# A minibinder against the strand and helix of a GNAT acetyltransferase

A lone tyrosine is the only aromatic residue in this site on a GNAT-family acetyltransferase from Bacillales. It shares the surface with a helix and a strand whose backbone is open for pairing. All structures and binding outcomes here are computational estimates, and none has been measured.

Target sequence: MDLYIERLQVADAESLYKFELENRKFFEEMVPTRGEEYYNPEIFKKRHEALLEEQAQGGSYFYLIKNEDSSILGRINLVDIDRFHKIGHLGYRVGQEHTAKGIANQALQKLIETIADEDIKQIKAETTTNNIASQ

Starting binder: GYISADFPAQPGLSTYEELLEAFREEIEELIEEVREAMEEEDSLTVDATFFAPWAGLSEEAREAAIEAMLLATEALEELLGGNHRITVTIDLN

Structure prediction before any mutation:
Amino acid sequence: MDLYIERLQVADAESLYKFELENRKFFEEMVPTRGEEYYNPEIFKKRHEALLEEQAQGGSYFYLIKNEDSSILGRINLVDIDRFHKIGHLGYRVGQEHTAKGIANQALQKLIETIADEDIKQIKAETTTNNIASQ
Amino acid sequence: GYISADFPAQPGLSTYEELLEAFREEIEELIEEVREAMEEEDSLTVDATFFAPWAGLSEEAREAAIEAMLLATEALEELLGGNHRITVTIDLN
């Protein structure tokens, strides 16, 4: 399967909102819900802007997982980057229609390649209450 | 309660299937250790580290290590829930 990851951009807000809304029931079955406010369009847009600011400051990197048609398959993020200890914290989710094996694996390989020039030595996944975040 | 496990990439294995199977065996041992500890502990912290100097791994070993990390994360999430903490690490150095 040909997929790529693309850094989150201003223009992605609407398509990402649709992706999250379409997969809401599926995601809520797997992890505790983010609540109704997350799916309020104005709140979602403000959160999108906050993610872009955090990314611009180097605190986290957020990516969309896309196929060759530029359809969103999922999200993969390296969050709360600790530059002193050289640790990034992994979050990902794959849409219900795209839970075929290999997407998360391929996306993580591309993430590692994308950050190869960053000074990050460990990627951690933590599972305290909702620790695999889409953000 | 605290459990720590390290998953070094095995030297001498070269195919994805061999590497993944070795990781699966180690993960199964971890899962049983966690399951037994849960019978006696109200909460557990589980640290699983995949020792994979990323730059030195073949493409097959990289794919296997990532798949193992994803499988371990999923299995531990399903098993523990609640008042448990799980950290799974891929070591890029």

Binder strand 3 pairs with the target strand around Ile123 and Ala125, while binder helix 2 lies against target Tyr92 and the helix bearing Asn105, Leu108 and Gln109. Each variant makes one replacement in the running best, initially the starting binder, and is compared with it.

## The C-terminal loop and the middle of helix 2

L92E, in the binder's C-terminal loop, is predicted to weaken binding greatly. Binder Leu92 rests against target Ile112, Lys121 and Ile123 and pairs its backbone with Lys121. The glutamate variant cannot be placed reliably, so its contacts are unknown. This particular background may depend on the leucine's nonpolar contact, and the starting binder is kept.

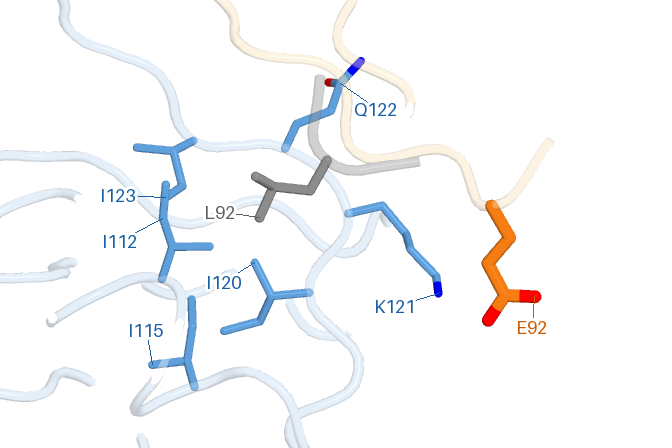
L92E laid onto the earlier design's pose, with the old side chain gray, the new one orange and target residues including Ile112, Lys121 and Ile123 blue. The close-ups each come from a single predicted structure, whose polar contacts are dashed; the text follows the consensus of the predictions, so the two can differ.

L70K, on binder helix 2, is expected to reduce affinity. Leucine sits against target Tyr92, Ala104 and Asn105, whereas lysine only grazes Asn105. The hydrogen bond from the binder's Glu63 backbone to Asn105 also disappears. A charged tip probably suits this partly nonpolar patch poorly, and Leu70 stays.

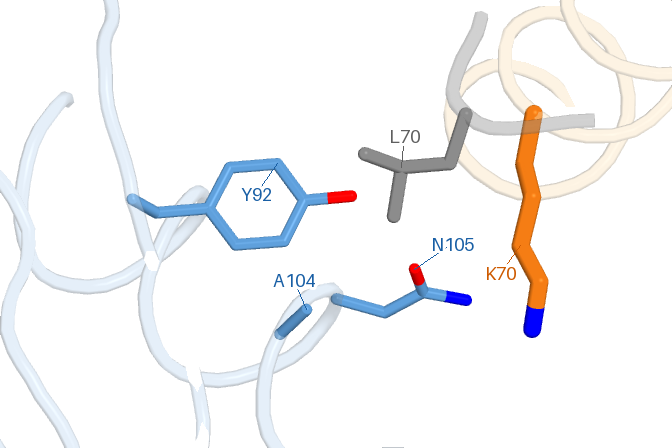
L70K beside target Tyr92, Ala104 and Asn105.

Next door on helix 2, M69F is predicted to strengthen binding. Methionine only just reaches target Leu90, Leu108 and Ala125, while phenylalanine settles against them. Its broad, rigid ring likely fills the hydrophobic space between the target's helix and strands better, outweighing a lost salt bridge from binder Arg85 to target Glu126. Phe69 joins the running best.

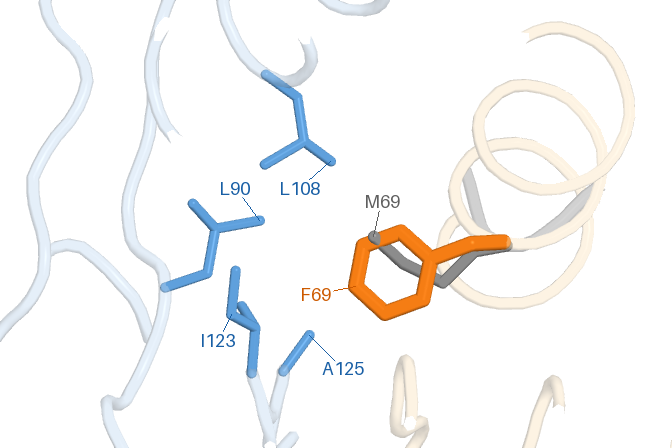
M69F among target Leu90, Leu108, Ile123 and Ala125.

## The ends of strand 3

I86Y, early in binder strand 3, is computed to be favorable. Tyrosine keeps the backbone hydrogen bonds that isoleucine makes with target Thr127, lies against Glu126 and Thr127, and hydrogen-bonds to the Glu126 backbone. A ring with a polar tip seems well matched to this polar stretch. Elsewhere, binder Leu70 gains contact with target Leu108 and binder Thr73 with target Ala125, while binder Glu63 and Glu77 lose their links to target Asn105 and Thr127, respectively. Tyr86 is carried forward.

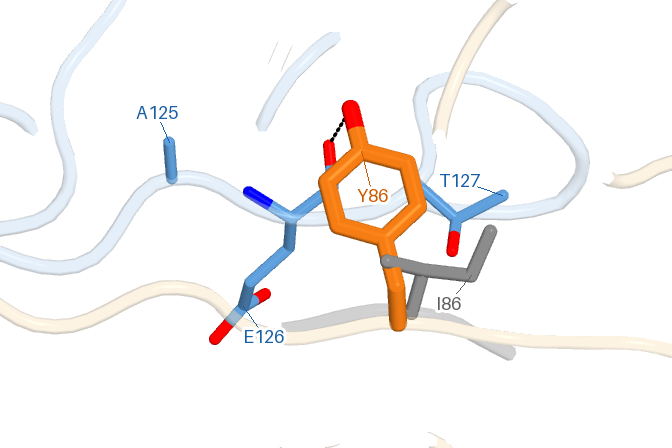
I86Y alongside target Ala125, Glu126 and Thr127.

At the strand's other end, D91G is expected to leave affinity about the same. Aspartate brushes target Lys121 and Gln122, and glycine brushes only Lys121, so there is apparently little to lose. Binder Ile90 gains contact with target Ile123 as Leu70 loses it with target Leu108. Asp91 is retained.

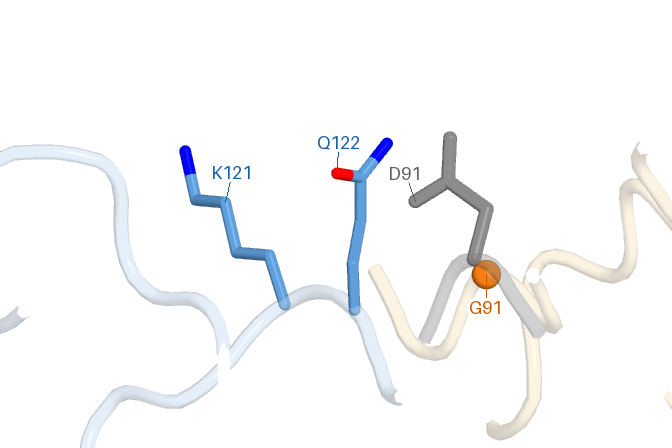
D91G near target Lys121 and Gln122.

## The glutamates of helix 2

E63K is computed to be neutral for binding. The binder's glutamate hardly meets target Gln109, while lysine lies against it and regains the backbone hydrogen bond to target Asn105. Binder Leu70 loses touch with target Leu108. Charge at position 63 appears to matter little, and the running best is unchanged.

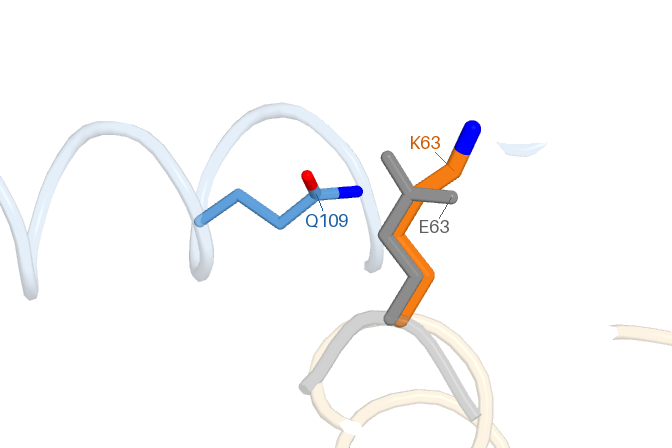
E63K next to target Gln109.

Farther along the helix, E74W is predicted to make little difference to binding. Tryptophan turns a marginal contact with target Tyr92 into a hydrogen bond. Binder Glu63 recovers its bond to target Asn105, and Leu70 parts from target Leu108. The new bonds may merely replace bonds to water. Glu74 stays.

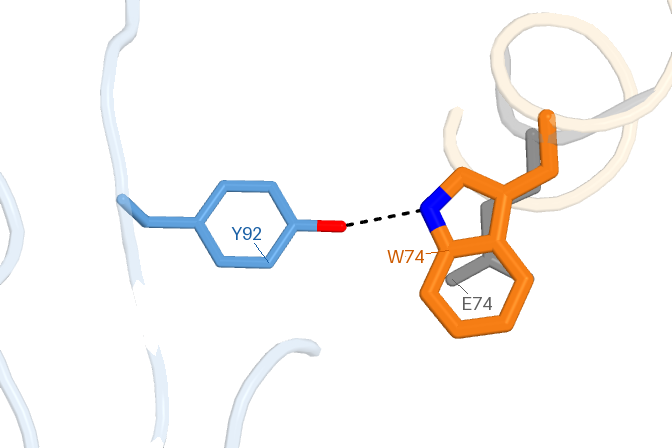
E74W with target Tyr92.

E67D is expected neither to help nor to hurt. Both acids hydrogen-bond from helix 2 to target Asn105, which suggests that the shorter side chain has enough reach. The binder keeps Glu67.

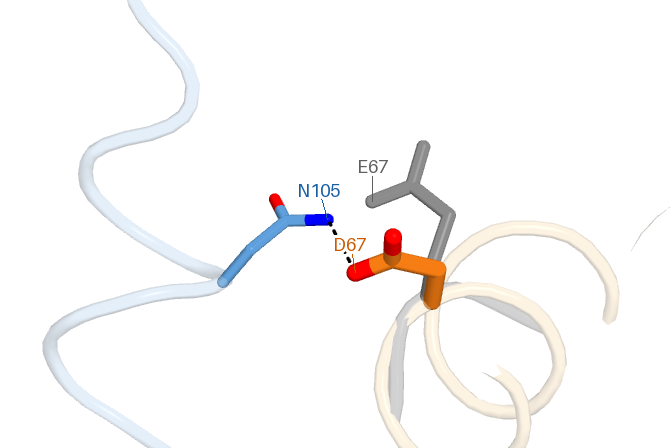
E67D facing target Asn105.

## The binder's strands and the early turns of helix 2

On binder strand 1, A5M leaves predicted binding essentially unchanged. Neither alanine nor methionine makes a persistent target contact, so the added bulk presumably has nothing to engage. Binder Leu70 loses contact with target Leu108 for no evident reason. Ala5 remains.

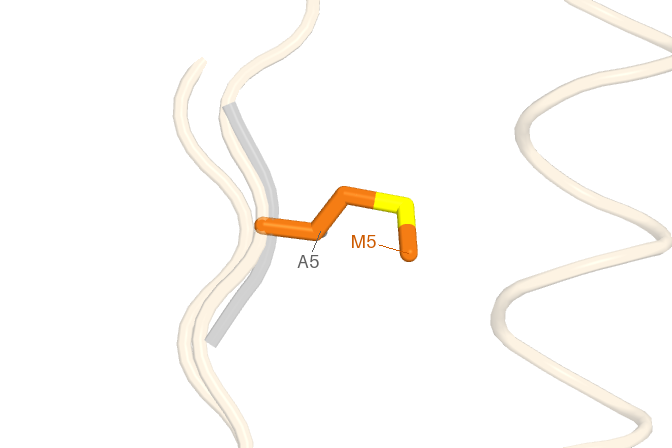
A5M, with no target residue close enough to be drawn.

V88Y, in the middle of binder strand 3, is predicted to weaken binding sharply. Backbone pairing with target Ala125 survives, but binder Ile66, Leu70 and Thr73 lose contact with target Ile112, Leu108 and Ala125, respectively. All of these losses fall on helix 2, suggesting that the large ring crowds the interface and nudges the helix away. Val88 is kept.

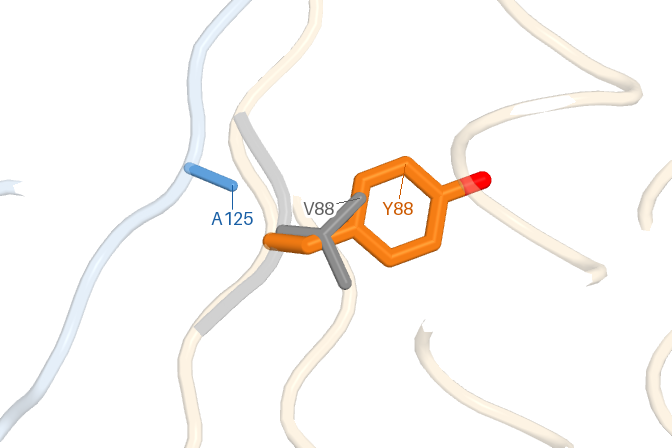
V88Y opposite target Ala125.

E59F, early in helix 2, is computed to have little effect on affinity. Phenylalanine, like glutamate, only skims target Gln109, so the position is probably too peripheral to bury a ring. Binder Glu63 regains its bond to target Asn105 while Leu70 slips from target Leu108. The replacement is not carried forward.

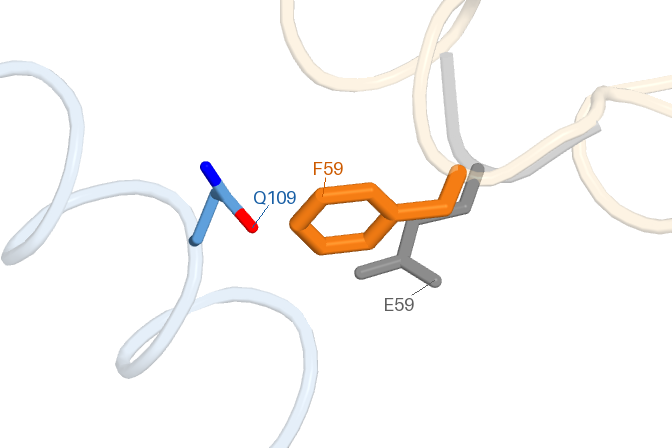
E59F near target Gln109.

Back on binder strand 3, I90M is expected to preserve affinity. Either residue pairs with target Ile123 through the backbone, an interaction that seems indifferent to whether the nonpolar side chain is branched or flexible. Ile90 stays in the running best.

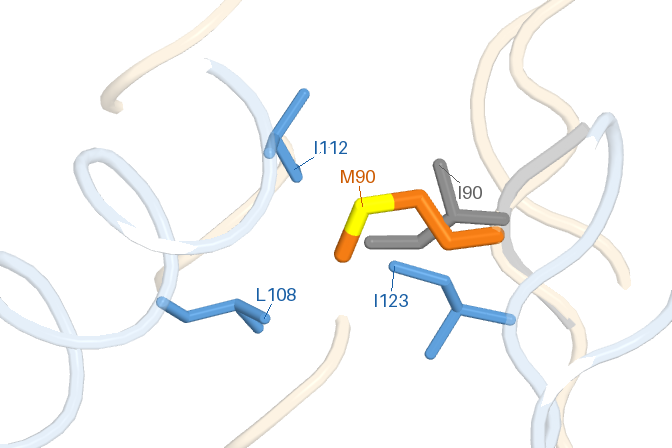
I90M with target Leu108, Ile112 and Ile123.

For E67Q on helix 2, predicted binding is about level. Glutamine keeps the hydrogen bond to target Asn105, binder Glu63 regains its own, and Leu70 loses contact with target Leu108. Taken with the aspartate variant, this implies that the bond needs no negative charge. Glu67 is retained.

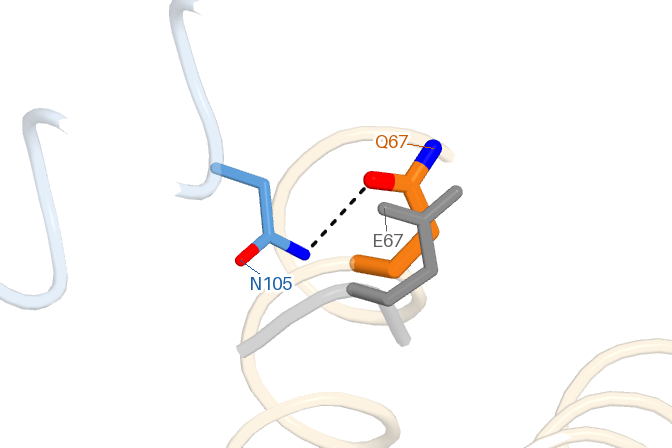
E67Q beside target Asn105.

I66V, also on helix 2, is expected to enhance affinity. Valine gives up isoleucine's contact with target Ile112 but still sits against Asn105, Leu108 and Gln109. Meanwhile binder Trp54 meets target Gln109, the Glu63 backbone bonds to target Asn105, and binder Ile90 closes on target Ile123. Removing one carbon may let the surrounding surfaces seat more closely. Val66 enters the running best.

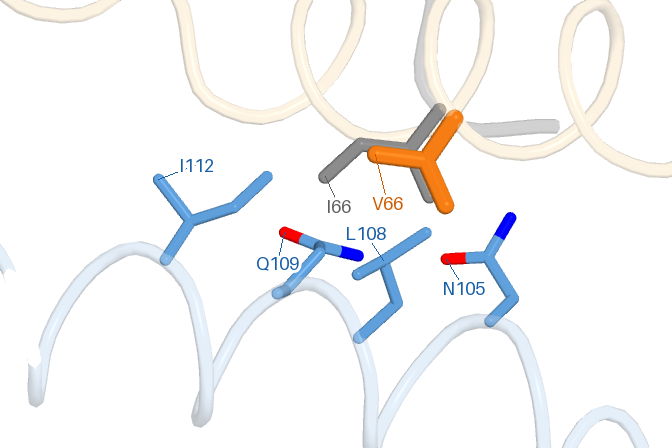
I66V against target Asn105, Leu108, Gln109 and Ile112.

## The flanks near target Ile112 and Tyr92

In the binder's C-terminal loop, L92V is computed to be neutral for binding. Valine loses leucine's contact with target Ile123 but keeps those with Ile112 and Lys121, including the backbone pairing. Binder Trp54 gains contact with target Glu113. The smaller side chain seems adequate but offers no advantage, so Leu92 remains.

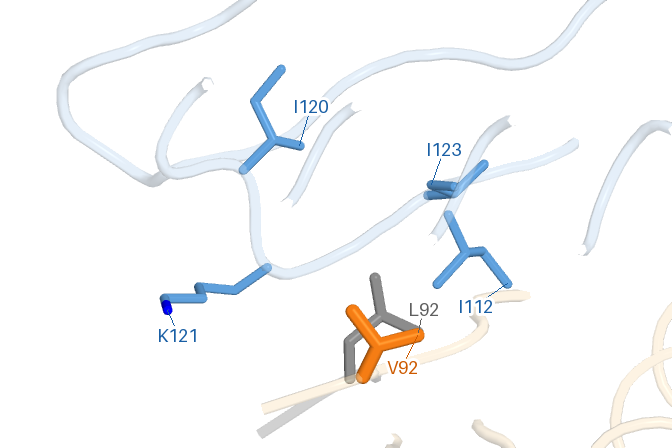
L92V among target Ile112, Ile120, Lys121 and Ile123.

E74Y is predicted to leave binding much as it is. In this background neither glutamate nor tyrosine holds a lasting contact with the target. As with tryptophan, an aromatic ring at this helix 2 position appears to add nothing, and Glu74 is kept.

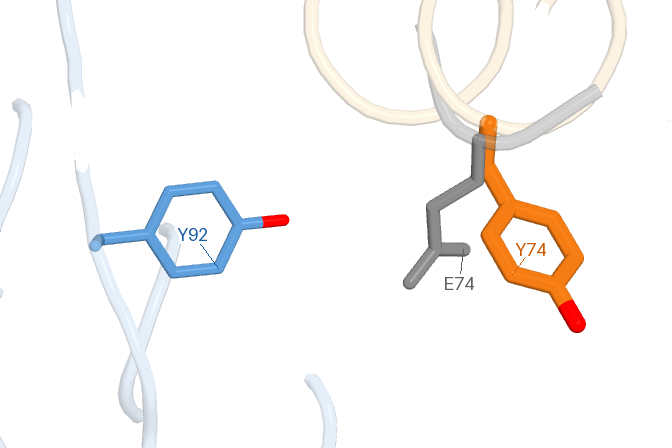
E74Y shown with target Tyr92.

L92E, now made in the binder carrying Val66, Phe69 and Tyr86, is expected to change affinity little. Glutamate loses leucine's side-chain contacts with target Ile112, Lys121 and Ile123 but keeps the backbone pairing with Lys121, and binder Trp54 picks up target Glu113. The same replacement is computed to be strongly unfavorable in the starting binder, so a better fit elsewhere may have reduced reliance on this loop. The running best keeps Leu92.

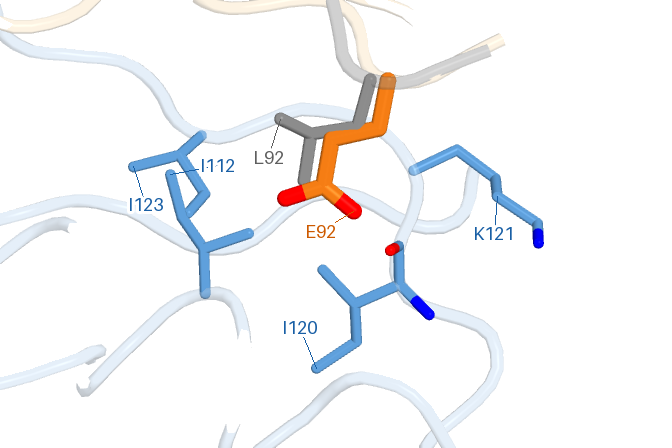
L92E with target Ile112, Ile120, Lys121 and Ile123.

## The whole interface

The best design overall combines M69F, I86Y and I66V. It is predicted to bind far more strongly than the starting binder, and its interface is modelled with confidence.

Final binder: GYISADFPAQPGLSTYEELLEAFREEIEELIEEVREAMEEEDSLTVDATFFAPWAGLSEEAREAAVEAFLLATEALEELLGGNHRYTVTIDLN

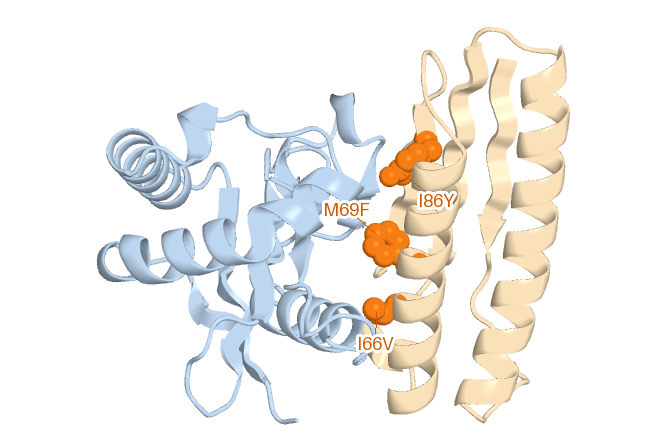
The final complex, with the target pale blue, the binder pale orange and the side chains that differ from the start as orange spheres.

The predictions favor a binder that pairs a strand with the target and sets a hydrophobic helix face beside it. The backbones of binder positions 86, 88, 90 and 92 pair with target Thr127, Ala125, Ile123 and Lys121. Along that run, they favor tyrosine at 86, where both ring and hydroxyl find partners, and a compact valine at 88. A nonpolar residue at 92 is the safer choice, although its importance depends on the rest of the interface.

On helix 2, the favored side chains are a small branched one at 66, an aromatic ring at 69 against target Leu90, Leu108 and Ala125, and leucine at 70 against target Tyr92 and Ala104. Binder position 67 accepts an acid or an amide as a partner for target Asn105, and the replacements tried at 5, 59, 63, 74, 90 and 91 bring no predicted gain. The predictions argue against a bulky ring at 88, lysine at 70, and glutamate at 92 when the rest of the interface fits less well.